The target was a pentapeptide repeat-containing protein from Enterobacterales.

Target sequence: MTLALVGEKIDRNRLTGEKVENSTFFNCDFSGADLIGTEFIGCQFYARESQKGCNFSLAMLKDDIFKSCDLSMADFRNVSALGIEIRHGRAQGADFS

Starting nanobody, numbered sequentially along the chain: QLQLVESGGGLVQPGGSLRLSCEASGFTFSNYYFGWYRQAPGKQRELVAFIFSSGSPGYADSVKGRFTISRDNAKNTVYLQMNSLRPEDTAIYYCATVSAEEFTRKGFEFYWGKGTPVTVSS

Folding the sequences together gives this model.
């Protein structure tokens, strides 16, 4: 699927296990979302002009794939990320603590 | 008082062009980001194009290469040039705005215009 979202809260199960390609998420809130098995390919999660990344805090990211994504400034605090793969993208300033 | 007034909608044949305008007043235009959204009957409202205060644009995949968003800070106006129009582009088009500062806050809300209808039909 392909999405373009700005400032939206992502419903808990909206993207679970989905293949999400060439999508844009400017300042979106994935906090607490069930993203188990979700594949993000060629997606932007960073609004460069505002320097604001997406919120993934408390998200379930088990077996997630992020290929060729811009995850700069994203909030990954308190995520469940066993088996996560992040490849060929950016994560400058992302918070994994 | 913040106001957004859309214009330029109408009836056009497939393959035709329209240019939408969103004239803004009641705030410092240069500090605001703008979006064009559309809503077809029975469907959810969707983002079409977005423009930052810098002039940097973003597009929904369905309109890339056909639509161009731009801004003219001197005229307090945002434009949507729509080329190669298709029947599936038929919708009410809404201008939306948010300040650069408010954009960074959790749960921010856009301010919305009234919309301008676009019909693409033979």
């Amino acid at each position: 699927m392909t999405l373009a979202l700005v400032g939206e809260k992502i419903d808990r199960n909206r993207l679970t296990g989905e293949k999400v390609e060439n999508s844009t998420f400017f300042n979106c809130d994935f906090s607490g979302a069930d993203l188990i098995g979700t594949e993000f390919i060629g997606c932007q999660f960073y609004a460069r002009e505002s320097q604001k990344g997406c919120n993934f805090s408390l998200a379930m990211l088990k077996d997630d794939i992020f290929k060729s994504c811009d995850l700069s400034m994203a909030d990954f605090r308190n995520v469940s990320a066993l088996g996560i793969e992040i490849r060929h993208g950016r994560a400058q300033g992302a918070d994994f603590s | 008082q913040l106001q957004l007034v859309e214009s330029g909608g109408g009836l056009v044949q497939p393959g035709g062009s329209l240019r939408l305008s969103c004239e803004a007043s009641g705030f410092t235009f240069s500090n605001y980001y703008f979006g064009w959204y559309r809503q077809a009957p029975g469907k959810q409202r969707e983002l079409v194009a977005f423009i930052f205060s810098s002039g940097s644009p973003g597009y929904a995949d369905s309109v890339k290469g056909r639509f161009t968003i731009s801004r003219d800070n001197a005229k307090n106006t945002v434009y949507l040039q729509m080329n190669s129009l298709r029947p599936e582009d038929t919708a009410i088009y809404y201008c939306a705005t948010v300040s650069a500062e408010e954009f960074t806050r959790k749960g921010f809300e856009f301010y919305w215009g009234k919309g301008t209808p676009v019909t693409v039909s033979s």

All structures and effects on binding were computed, not measured.

The K106I mutant, set against the starting design, was a stronger predicted binder. Lys106, in the binder's CDR3, had made no stable contact, while Ile106 grazed the target's Asp29 and Asn55. Such light contacts did not clearly explain the gain. This mutant became the baseline, the best design so far and the one on which further edits were made.

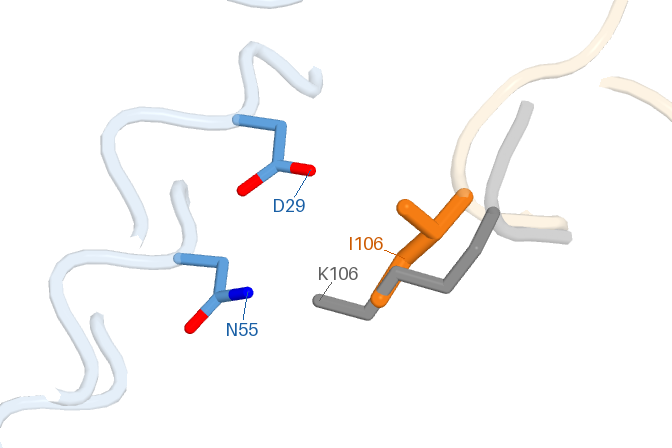
K106I beside target Asp29 and Asn55, with the old side chain in gray, the new one in orange and target residues in blue. Here and below, any dashes link polar atoms that lie close in one sampled model; some don't hold up in repeat predictions, and the text doesn't count them.

With R105L included, the binder was predicted to underperform the baseline by a wide margin. Arg105 in CDR3 had only brushed the target's Asn27, yet the leucine mutant could not be placed reliably on the target. The arginine may have supported the shape of the loop, and it was retained.

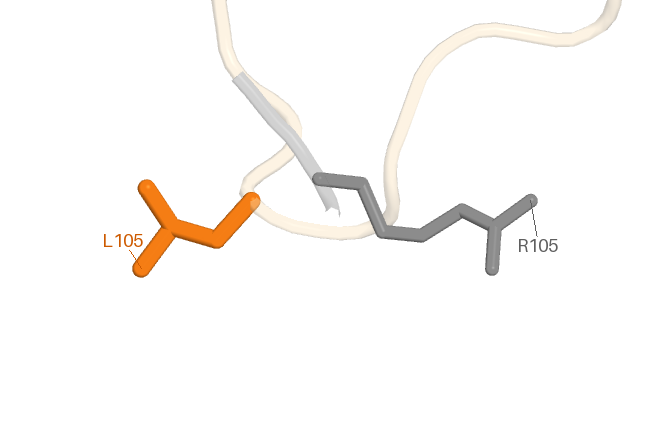
R105L overlaid on the earlier pose, with no target residue near enough to draw.

F103H and I106V were assessed together; predicted binding fell far below the baseline. The binder's Phe103 had rested against target Val6, Phe26, Asn27, Ala47 and Ser50, with a backbone hydrogen bond to Asn27. No dependable complex emerged, and both edits were dropped. A smaller, polar ring on this partly hydrophobic patch seemed a likelier cause than trimming the peripheral Ile106, but the two were not separated.

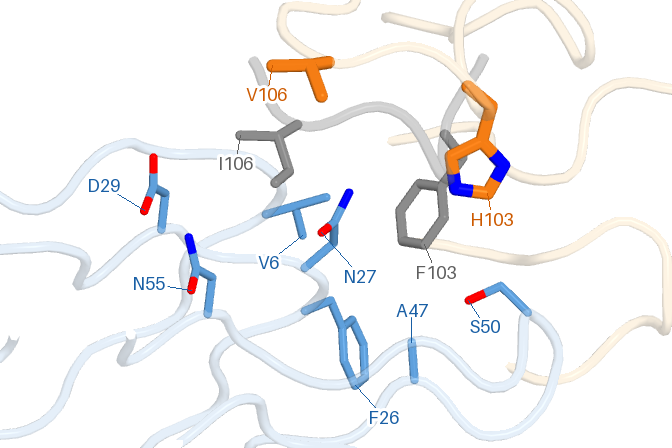
F103H and I106V overlaid on the earlier pose, among target Val6, Phe26, Asn27, Asp29, Ala47, Ser50 and Asn55.

The mutant carrying S53K and F103N was a much weaker predicted binder than the baseline and had no well-defined binding mode. Ser53 in CDR2 had lacked any lasting contact, whereas Asn103 removed the ring that covered target Val6, Phe26 and Ala47. This again suggested a need for Phe103, although the added lysine could also have hurt.

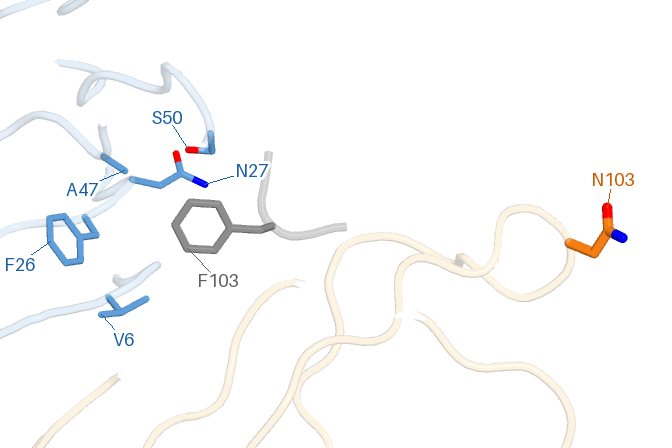
F103N overlaid on the earlier pose, with target Val6, Phe26, Asn27, Ala47 and Ser50.

As long as F52M was included, the binder was expected to trail the baseline badly. Phe52 in CDR2 had lain against target Phe26, Ala47 and Glu49, and with methionine the binder's placement became uncertain. A flexible hydrophobic chain apparently could not stand in for the flat, rigid ring.

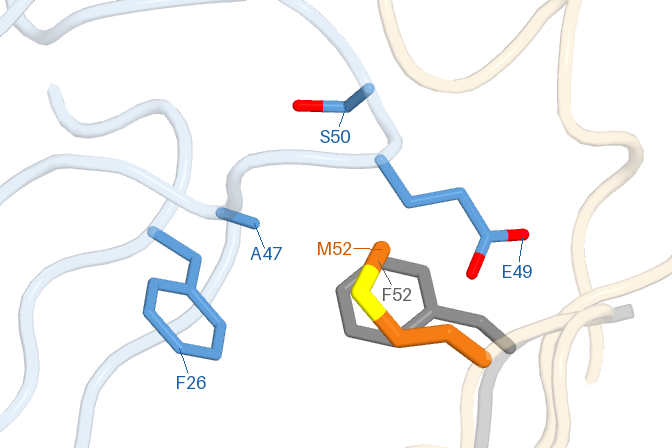
F52M with target Phe26, Ala47, Glu49 and Ser50.

S53R was assessed; the modelled binder underperformed the baseline. Neither serine nor arginine held a contact with the target, so the positive charge gained no salt bridge to the target's nearby Glu49. The contacts left the loss unexplained, and Ser53 stayed.

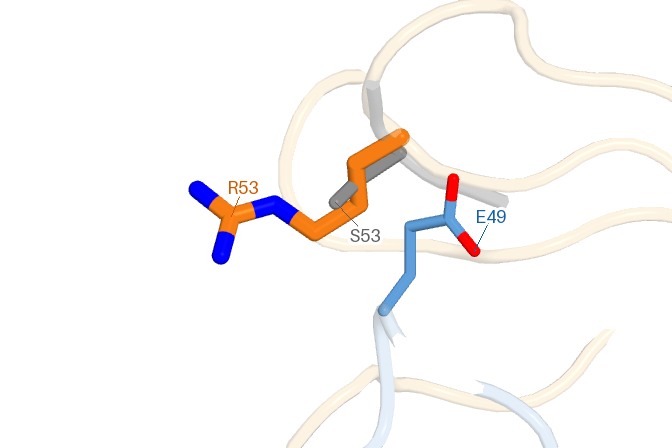
S53R with target Glu49.

The S56N mutant, set against the baseline, was a roughly equivalent predicted binder. Ser56 in CDR2 only skimmed target Glu49 in the baseline, while Asn56 leaned on it and formed a hydrogen bond. An exposed hydrogen bond competes with water, which may be why it added so little. The edit was not kept.

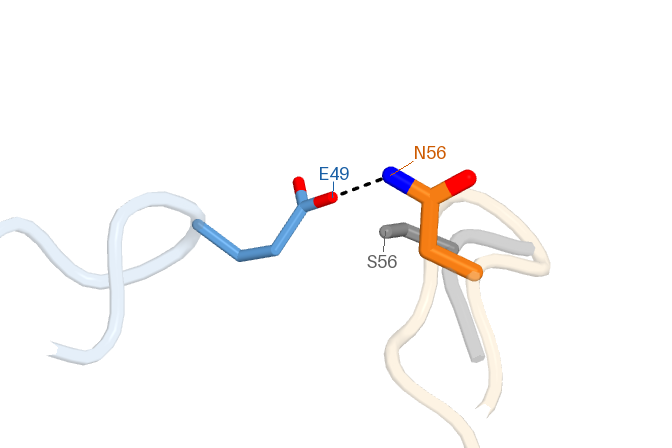
S56N with target Glu49.

With T104L and I106Q included, the binder was predicted to outbind the baseline. Thr104 had made a backbone hydrogen bond to target Lys52, and Leu104 packed against that lysine, whose long hydrocarbon stem can suit a nonpolar neighbour. Gln106 turned isoleucine's glancing contacts into packing against target Asp29 and a hydrogen bond to Asn55, a plausible fit for an amide at a polar site. Elsewhere, the binder's Phe50 reached target Phe26, and its Phe103 left target Val6. Neither edit could be credited alone, and both entered the baseline.

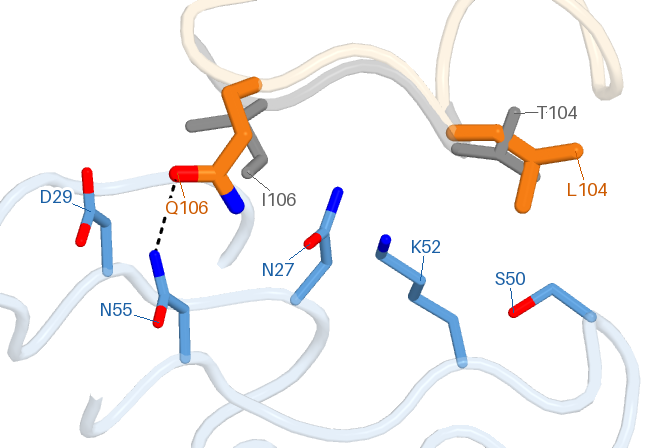
T104L and I106Q with target Asn27, Asp29, Ser50, Lys52 and Asn55.

F52W and F108H were assessed as a pair; the binder was predicted to do far worse than the baseline and found no convincing position on the target. Tryptophan may have been too bulky for Phe52's place against target Phe26, Ala47 and Glu49, or histidine too polar for Phe108's place over target Gly7. Both phenylalanines stayed.

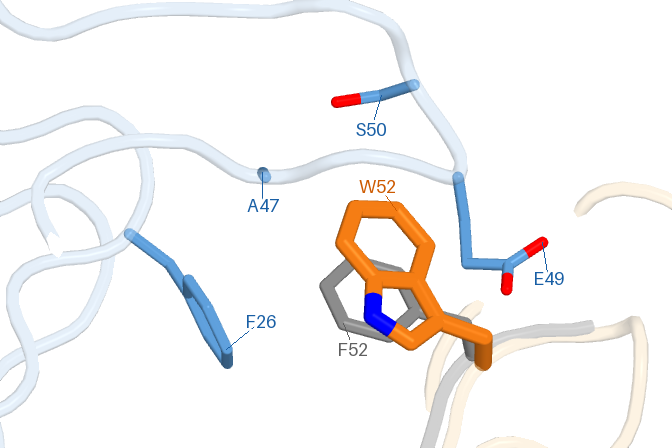
F52W overlaid on the earlier pose, with target Phe26, Ala47, Glu49 and Ser50.

The F103Y mutant, compared with the baseline, was a weaker predicted binder. Tyr103 kept the backbone hydrogen bond to target Asn27 and the packing against Asn27 and Ser50, but lost Phe26 and Ala47. The binder's Phe50 also parted from target Phe26. The extra hydroxyl seemed to draw the ring away from the nonpolar part of its site, and the edit was discarded.

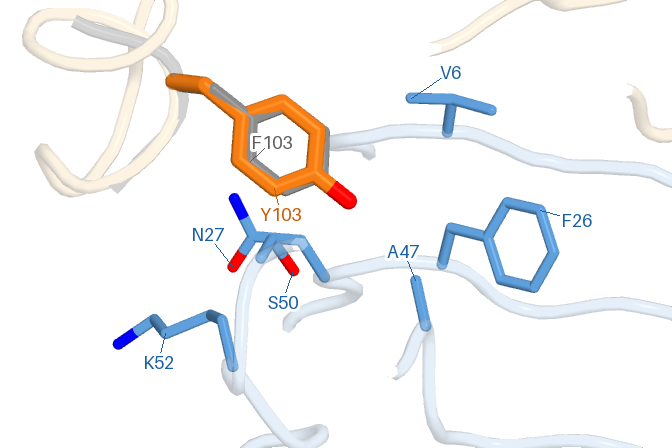
F103Y with target Val6, Phe26, Asn27, Ala47, Ser50 and Lys52.

As long as F50M was included, the binder was expected to fall far short of the baseline. Phe50 in CDR2 had bridged target Val6 and Phe26, but Met50 reached only Val6. Binder residues Phe52, Phe103 and Leu104 also lost their packing against target Glu49, Ala47 and Lys52, respectively, although Phe103 regained Val6. The ring at position 50 probably helped seat the wider interface.

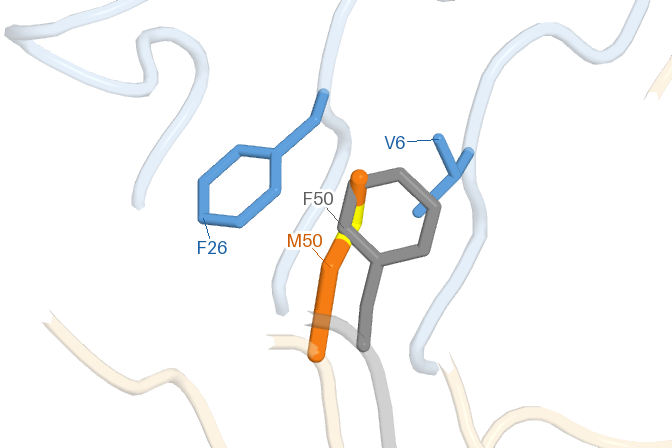
F50M with target Val6 and Phe26.

L104F was assessed; computed binding was much poorer than the baseline's. Leucine's packing against target Lys52 gave way to faint contacts with Asn27, Ser50, Gln51 and Lys52. The binder's Phe50 lost target Phe26, while its Phe103 picked up Val6. The larger, stiffer ring apparently could not settle where leucine had, so Leu104 remained.

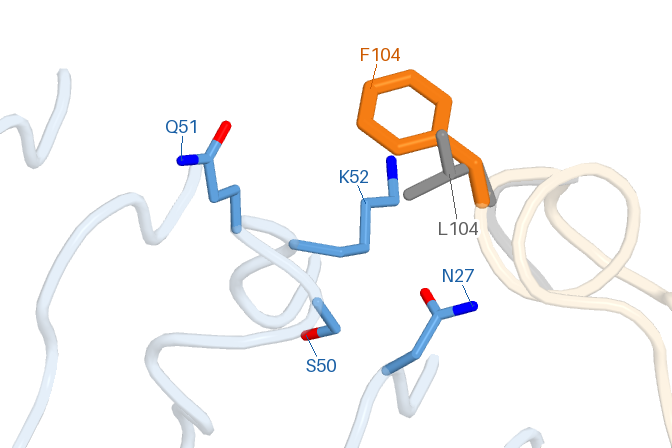
L104F with target Asn27, Ser50, Gln51 and Lys52.

The Y59D mutant, set against the baseline, was a stronger predicted binder. Tyr59 in CDR2 had no persistent contact, whereas Asp59 lightly touched target Ala4, Thr24 and Phe26, and the binder's Phe103 gained packing against target Lys52. None of aspartate's target neighbours offered an opposite charge, so its smaller size may have allowed a better fit. Y59D joined the baseline.

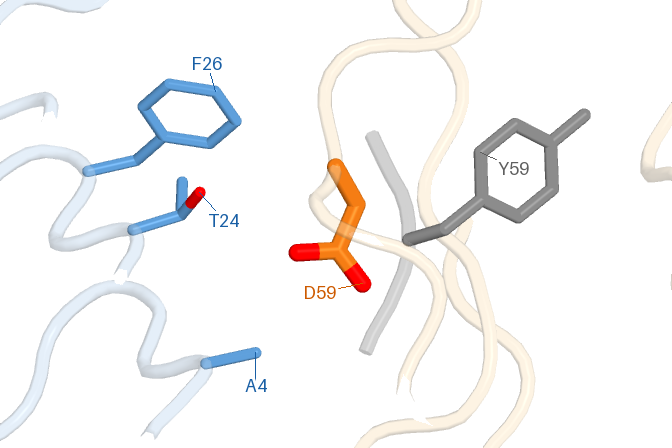
Y59D with target Ala4, Thr24 and Phe26.

With G58S included, the binder was predicted to underperform the baseline. Ser58 in CDR2 pressed against target Phe26, which glycine had only grazed, but the binder's Phe103 lost target Ala47 and its Phe108 lost target Val6. The added side chain may have acted as a wedge, and Gly58 was retained.

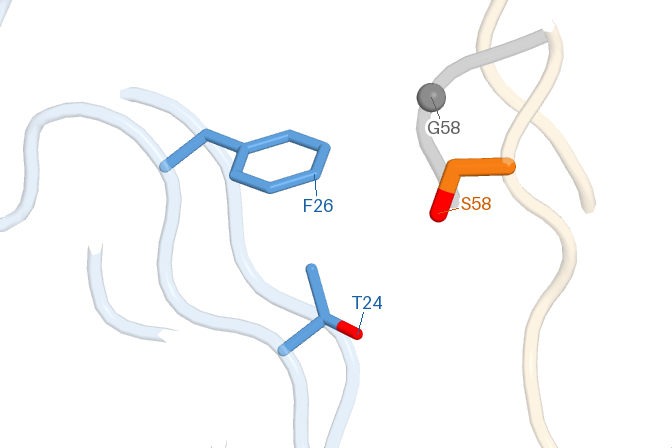
G58S with target Thr24 and Phe26.

S53R and F108I were assessed together; the modelled binder lagged far behind the baseline, with no trustworthy placement. In the baseline, Ser53 brushed target Glu49 and Phe108 covered target Val6 and Gly7. A branched isoleucine may lie less well than a flat ring over a glycine, but S53R had already hurt on its own, so the loss could not be pinned on F108I.

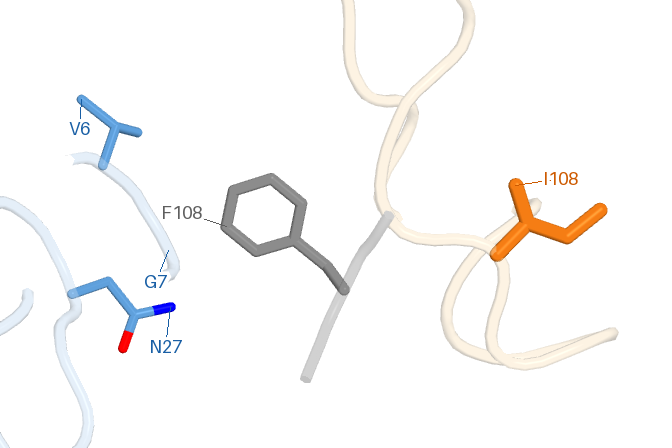
F108I overlaid on the earlier pose, with target Val6, Gly7 and Asn27.

The F50L mutant was a far weaker predicted binder than the baseline. Leu50 held target Phe26 but not Val6, the reverse of methionine. The binder also lost Ser54's hydrogen bond to target Glu49 and Phe103's contact with target Ala47. Of the side chains tried here, only phenylalanine seemed broad enough to span both hydrophobic partners.

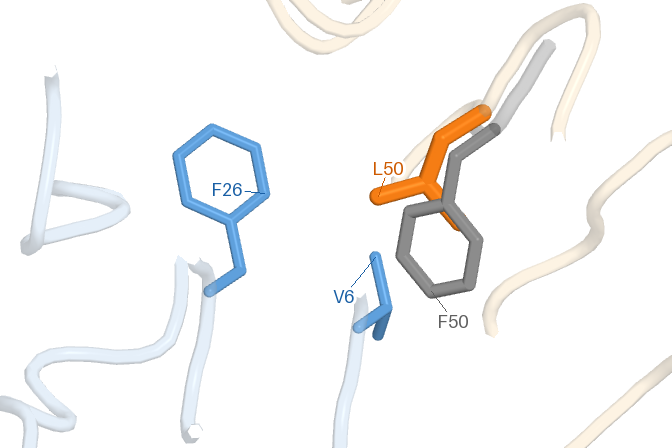
F50L with target Val6 and Phe26.

As long as D59I and F108H were included, the binder was expected to bind much less well than the baseline, and its position on the target was unresolved. The edits replaced Asp59, at the fringe of target Ala4, Thr24 and Phe26, and the phenyl ring over target Val6 and Gly7. Every mutant lacking Phe108 had fared badly, though always with a second edit present.

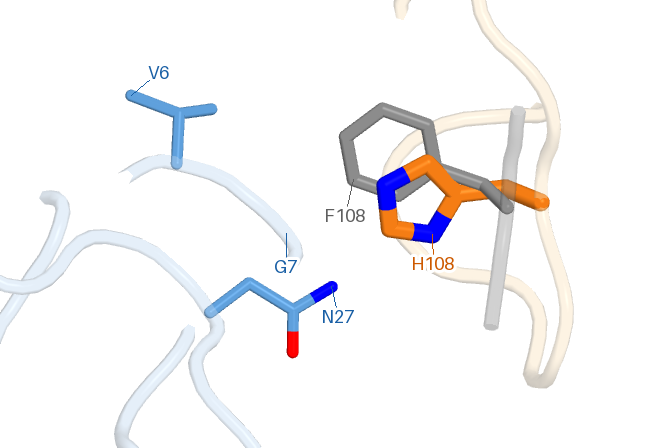
F108H overlaid on the earlier pose, with target Val6, Gly7 and Asn27.

Y33N was assessed; the binder was predicted to underperform the baseline severely and gave no reliable complex. Tyr33 in CDR1 had made only marginal contact with target Glu49 and Ser50, too little to explain the loss. Its ring may have braced the neighbouring binding loops.

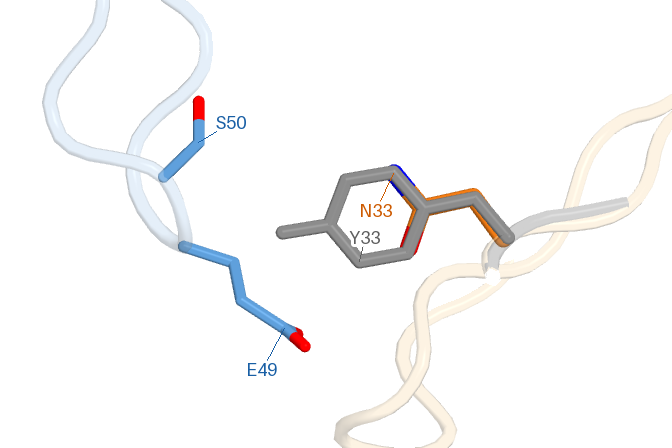
Y33N overlaid on the earlier pose, with target Glu49 and Ser50.

The best design overall carried Y59D, T104L and K106Q relative to the start. It was predicted to bind far better than the starting nanobody, with moderate confidence in the modelled interface.

Final sequence: QLQLVESGGGLVQPGGSLRLSCEASGFTFSNYYFGWYRQAPGKQRELVAFIFSSGSPGDADSVKGRFTISRDNAKNTVYLQMNSLRPEDTAIYYCATVSAEEFLRQGFEFYWGKGTPVTVSS

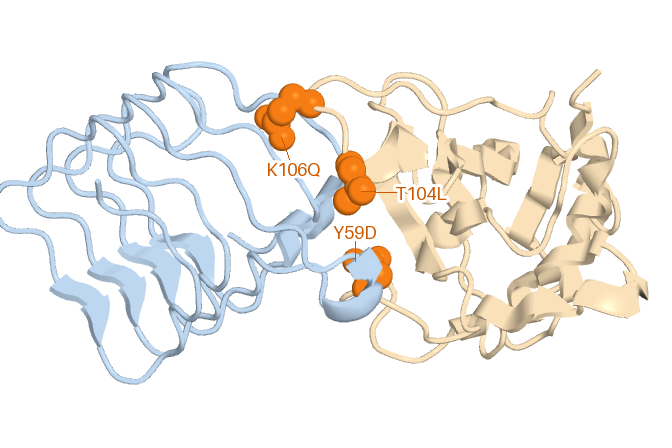
The final complex, with the target in pale blue, the binder in pale orange and side chains that differ from the start as orange spheres.

The predictions favored a binder that covered the target's Val6, Gly7, Phe26 and Ala47 with phenylalanine rings. Single edits supported Phe50, Phe52 and Phe103, while the case for Phe108 rested on paired edits. The binder's Leu47 and Phe110, never edited, added packing against target Ala4 and Val6, and its Ser54 hydrogen-bonded to target Glu49. Around this core, the predictions favored Tyr33, Gly58, aspartate over tyrosine at 59, and leucine at 104 against target Lys52 together with glutamine at 106, although Gln106 was not among the main contacts of the final model.

They disfavored aliphatic replacements at binder positions 50 and 52, added polarity at 103, phenylalanine at 104, arginine at 53 and leucine in place of Arg105. An extra contact at the rim brought no predicted benefit when it came at the cost of the central aromatic packing.